Student: Which surface of the target, a DUF3006 domain-containing protein, does this minibinder cover?

The target sequence is MSLKISHTNIRSKEYKMKKIIVDRIEGHFIVCEDEKENILELKKDDVIGDVKEGDVLVKGKDGKFCLDKALTEKRKKEIEDLMKGMWE

The starting binder is QHVSLREFEETLGQYKFYLRRLERALRRYIRNGRKYDPGLMKEIRELKRKTKELFRIIKEQYKILKAQQ

Modelled complex:
Amino acid sequence: MSLKISHTNIRSKEYKMKKIIVDRIEGHFIVCEDEKENILELKKDDVIGDVKEGDVLVKGKDGKFCLDKALTEKRKKEIEDLMKGMWE
Amino acid sequence: QHVSLREFEETLGQYKFYLRRLERALRRYIRNGRKYDPGLMKEIRELKRKTKELFRIIKEQYKILKAQQ
Repeated sequence: MSLKISHTNIRSKEYKMKKIIVDRIEGHFIVCEDEKENILELKKDDVIGDVKEGDVLVKGKDGKFCLDKALTEKRKKEIEDLMKGMWE
Repeated sequence: QHVSLREFEETLGQYKFYLRRLERALRRYIRNGRKYDPGLMKEIRELKRKTKELFRIIKEQYKILKAQQ
């Protein structure tokens, strides 16, 4: 039988996958997009700190979303690379 | 040439609008594994063209505004 306890590792990864990206700020609402392109509207009380377009947020233990700086930087770089040359 | 602050602000608004749409389309491209999708690639190409043109216009308008004092 399987010696590897892959199930634990897989479940750990799945619990980390609640990521959303800030699409825009409209008044009191933070409009976000999840991994399946569903639109979510958050209030400022749902988010820790200030956020802006392009920020990647992850859900913490208290149910509030907070900035994931590493994922934000990664996505920002990917987008910048795909737009390379446009600014000339 | 002459550029008003109102005209500059309008162009900047258009630029931000198209930049946001371009970024959404690029996020979709990345999310889909960077797979070729003719419709999406056409949308990205058109958004890049429009965003780039607006950026060029903004740069020119800014030069004119600086010269006008």

Tutor: It covers a helix, the tail that follows, and neighbouring strands and loops. All structures and outcomes here come from computation, not measurement.

Student: Would K52W be a gain or a loss for binding?

Tutor: A large predicted loss. Lys52, on the binder's second helix, only grazes target Met86. With tryptophan, no reliable binding arrangement emerges, perhaps because the ring is hard to accommodate.

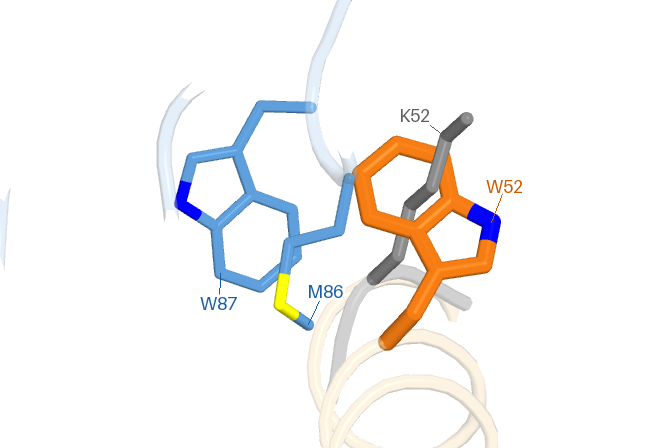
K52W near target Met86 and Trp87, with the old side chain gray, the new one orange and target residues blue. Throughout, dashed lines are the polar contacts of just the one model drawn; some don't hold up in repeat predictions, and the text doesn't count them.

Student: Does R34K improve on the best design so far?

Tutor: No, predicted binding is on a par, so Arg34 stays. This loop residue loses its salt bridge to target Glu78, and binder Arg24 loses one to target Asp23, suggesting neither is essential.

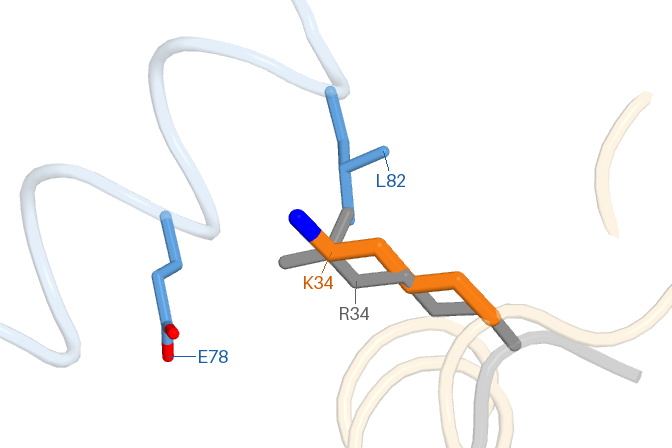
R34K near target Glu78 and Leu82.

Student: Is the variant with R31F and K52A worse at binding?

Tutor: Yes, far worse in prediction, with no dependable placement. Phenylalanine cannot replace the salt bridges from first-helix Arg31 to target Glu33 and Glu37, though trimming binder Lys52 may also matter.

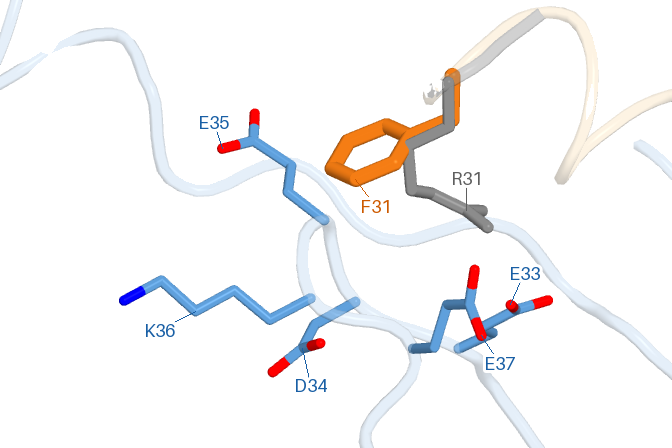
R31F, overlaid on the earlier design's pose, near target Glu33, Glu35 and Glu37.

Student: Should I prioritize R20Q?

Tutor: No, expected binding falls sharply, and the docking becomes uncertain. First-helix Arg20 pairs with target Asp23 while lying against target Arg24. That attraction apparently outweighs the nearby like charge.

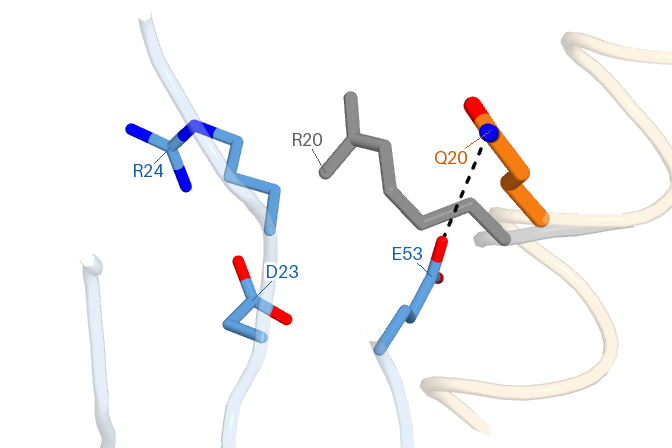
R20Q near target Asp23, Arg24 and Glu53.

Student: Would R31N with K48G be a gain or a loss?

Tutor: A predicted loss. Binder position 31 trades its salt bridges for a hydrogen bond to target Arg75. Second-helix Lys48 hydrogen-bonds to target Leu82's backbone and rests on Met86, whereas glycine only brushes the tail. A new bridge from binder Arg20 to target Glu53 doesn't compensate.

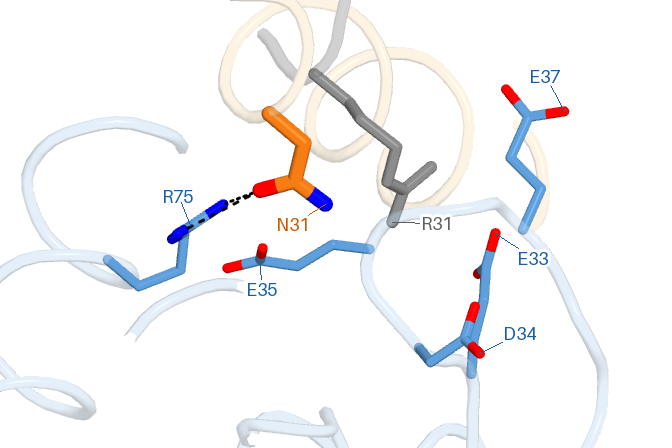
R31N near target Glu33, Glu37 and Arg75.

Student: Does L26D with K48W improve binding?

Tutor: No, modelled binding declines steeply, leaving no convincing complex. Binder Leu26 nestles against target Ile79, Leu82 and Met83, where burying a charge is probably costly. Tryptophan also removes binder Lys48's amine, so either swap could be responsible.

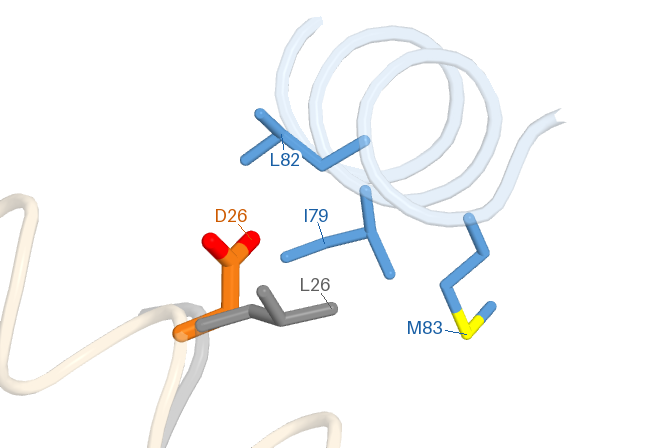
L26D, overlaid on the earlier design's pose, near target Ile79, Leu82 and Met83.

Student: Is the L19K variant worse?

Tutor: No, it's predicted to be better, and becomes the best design so far. First-helix Leu19 touches target Trp87; lysine reaches Met83 too, plausibly because its long hydrocarbon stem can pack while its charge stays exposed. Binder Arg20 also gains a bridge to target Glu53.

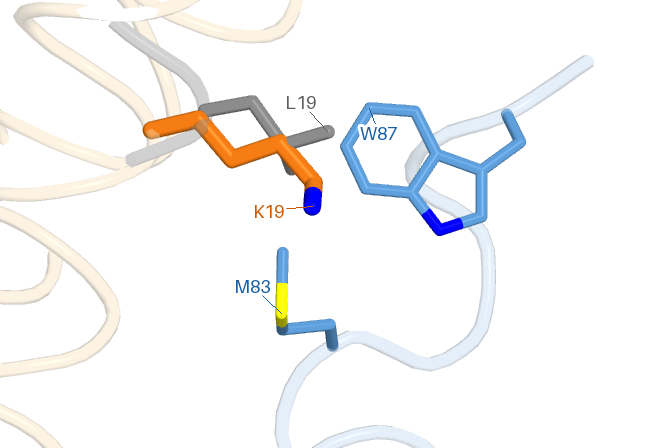
L19K near target Met83 and Trp87.

Student: Should I prioritize adding G39A and K52Q?

Tutor: No, computed binding falls greatly. Binder position 39 has no stable target contact either way. Gln52 hydrogen-bonds to target Met86's backbone and touches Trp87, but binder Leu22, Lys48 and Thr51 lose contacts with target Met83, Leu82 and Met86, respectively. Neither swap can be singled out.

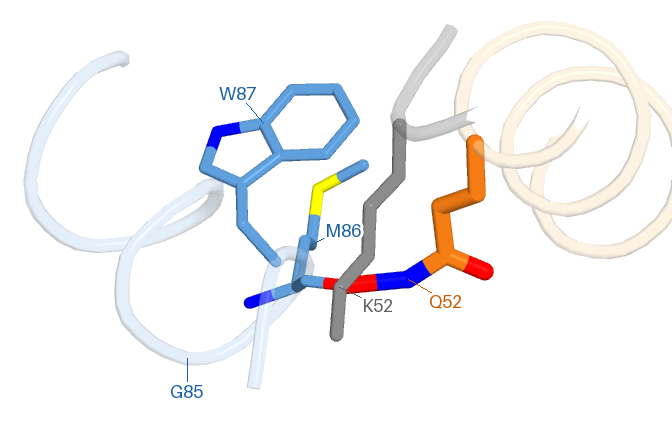
K52Q near target Met86 and Trp87.

Student: Would K52M be a gain or a loss?

Tutor: A large predicted loss, without a trustworthy fit. Binder Lys52 now rests against target Met86. Methionine could seemingly do likewise, so the contacts don't explain this.

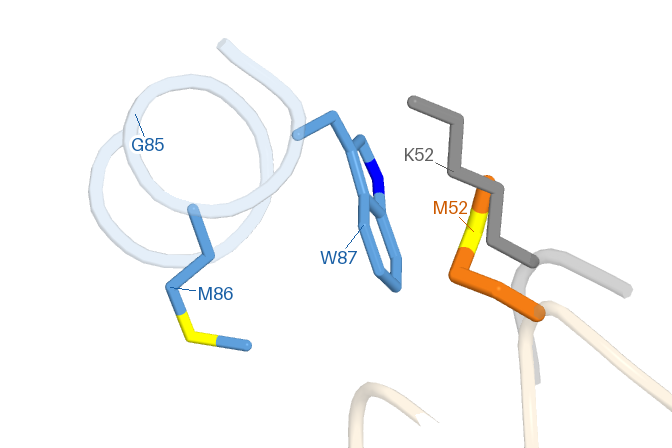
K52M near target Met86 and Trp87.

Student: Do K19W, L22I and L26Y together improve binding?

Tutor: No, expected binding declines sharply, and the binder's placement is unclear. These first-helix positions cover the target's hydrophobic patch from Ile79 to Trp87. Two large rings and altered branching may spoil a close fit.

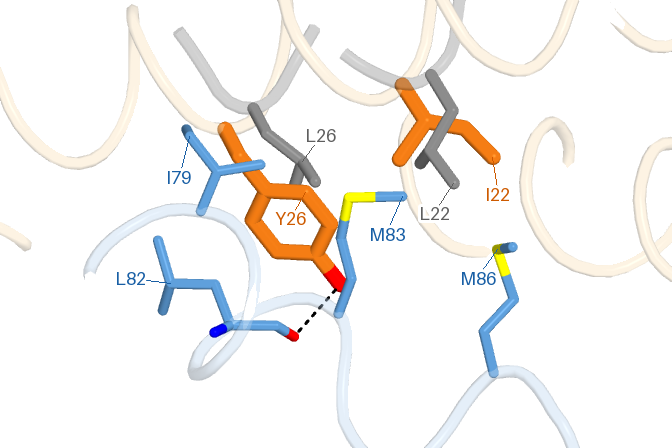
L26Y and L22I near target Ile79, Leu82, Met83 and Met86.

Student: Is the variant with R24G, R28K and R34L worse?

Tutor: Yes, far worse as modelled, with no settled arrangement. These arginines bridge to target Asp23, Glu37 and Glu78, respectively. Removing two charges probably weakens attraction, and glycine may loosen the helix.

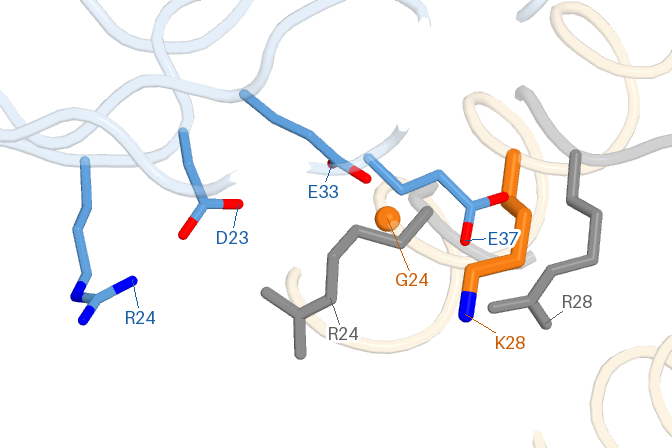
R24G and R28K near target Asp23 and Glu37.

Student: Should I prioritize Y15L with I30T and F55Q?

Tutor: No, predicted binding drops steeply, and no credible complex forms. Binder Tyr15 and Phe55 both contact target Trp87, while binder Ile30 meets target Glu78 and Leu82. Smaller or more polar replacements likely cover these less well.

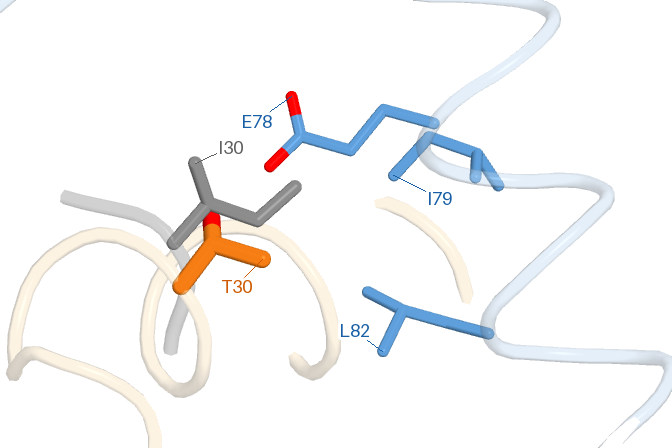
I30T near target Glu78, Ile79 and Leu82.

Student: Would K48R be a gain or a loss?

Tutor: A large computed loss, with uncertain docking. The charge is unchanged, so lysine's compact tip may suit the backbone of target Leu82 better than arginine's broad one.

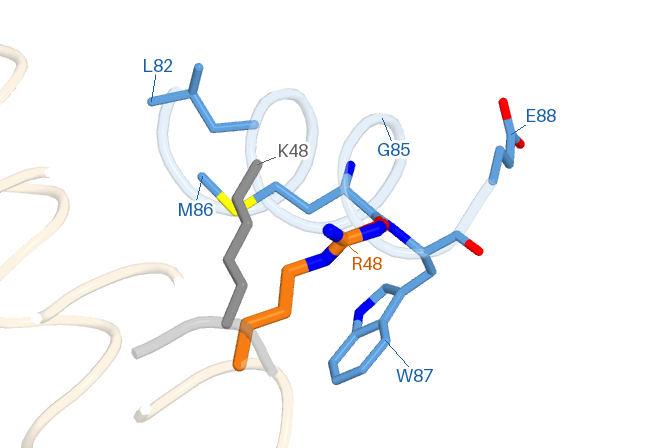
K48R near target Leu82 and Met86.

Student: Does Y15F with K52Q improve on the best design so far?

Tutor: Yes, predicted binding improves, and both swaps carry forward. Phe15 still contacts target Trp87, Gln52 still contacts target Met86, and binder Arg31 gains packing against target Glu37. Shedding the hydroxyl may suit hydrophobic surroundings, but neither swap is isolated. K52Q fares badly alongside G39A, so its partner matters.

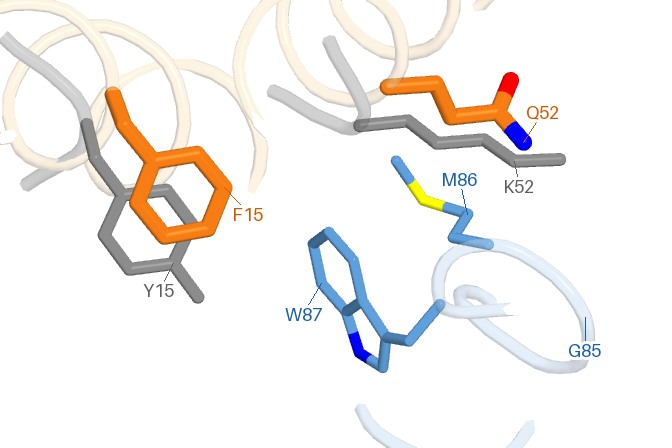
K52Q and Y15F near target Met86 and Trp87.

Student: Is the variant adding H2Y, Y18S and E23I worse?

Tutor: No, it's better in prediction, and all three stay. First-helix Glu23 sits near target Glu53, so isoleucine plausibly relieves repulsion. It only skims target Ile79 and Met83, while binder Ile30 gains packing against Ile79. Binder positions 2 and 18 make no lasting target contact, though they could contribute indirectly.

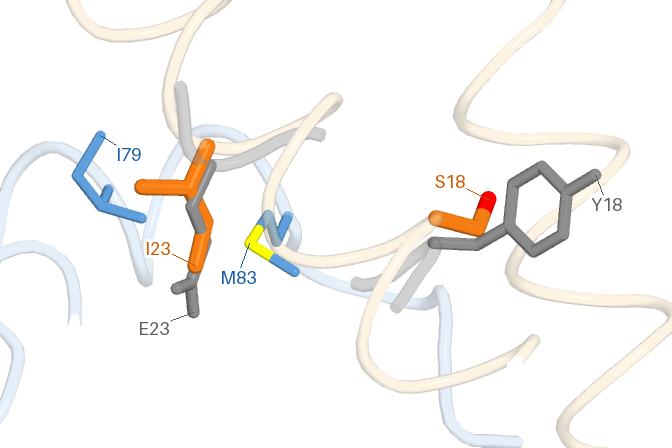
E23I and Y18S with target Ile79 and Met83.

Student: Should I prioritize R31I?

Tutor: No, expected binding falls a long way. Isoleucine still touches target Glu35 but cannot make arginine's hydrogen bond to its backbone. Binder Leu26 and Ile30 also lose target Ile79, though binder Ile23 gains it, and binder Arg27 loses a bridge to target Asp23.

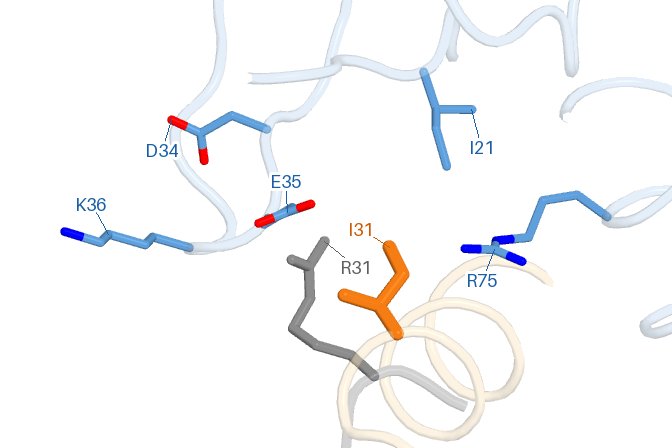
R31I near target Asp34, Glu35 and Lys36.

Student: Would T51W be a gain or a loss?

Tutor: A large predicted loss. Second-helix Thr51 fits against target Met86 and Trp87. Tryptophan meets Met83 and Trp87, seemingly crowding its neighbours: binder Phe15 and Lys19 lose target Trp87, and binder Lys48 loses its backbone hydrogen bond.

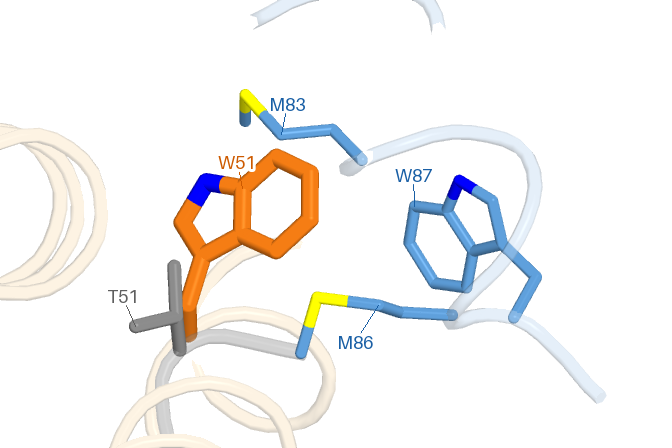
T51W near target Met83, Met86 and Trp87.

Student: Which design is best overall?

Tutor: The one carrying H2Y, Y15F, Y18S, L19K, E23I and K52Q. It is predicted to bind far better than the start, with a confidently modelled interface.

Its sequence is QYVSLREFEETLGQFKFSKRRLIRALRRYIRNGRKYDPGLMKEIRELKRKTQELFRIIKEQYKILKAQQ

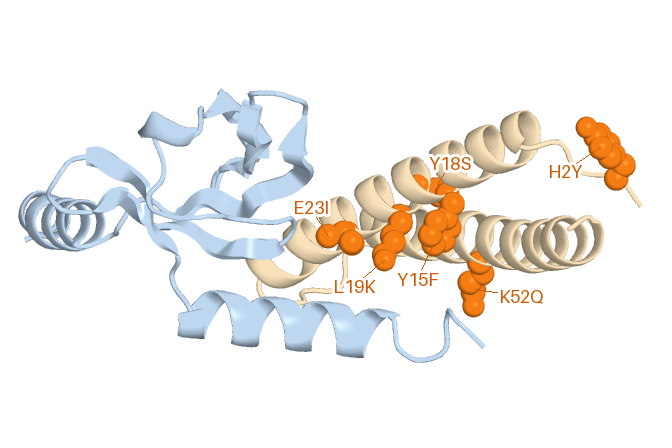
The final complex, with the target pale blue, the binder pale orange and side chains changed from the start as orange spheres.

Student: What does this target want from a binder?

Tutor: The predictions favor closely fitted cover for the target's helix and tail. Binder Leu22, Leu26, Tyr29 and Ile30 supply hydrophobic packing, while Phe15, Phe55, a long Lys19 and a small Thr51 gather around target Trp87. The acidic strands and loop favor arginines at binder positions 20, 24, 27, 28 and 31, with single swaps supporting 20 and 31. Binder Arg31 and Lys48 also hydrogen-bond to the target's backbone.

The predictions argue against acidic side chains at binder positions 23 and 26, though that evidence comes from combined swaps. They also disfavor tryptophan at 51, hydrophobic replacements at 52, and even the conservative change to arginine at 48.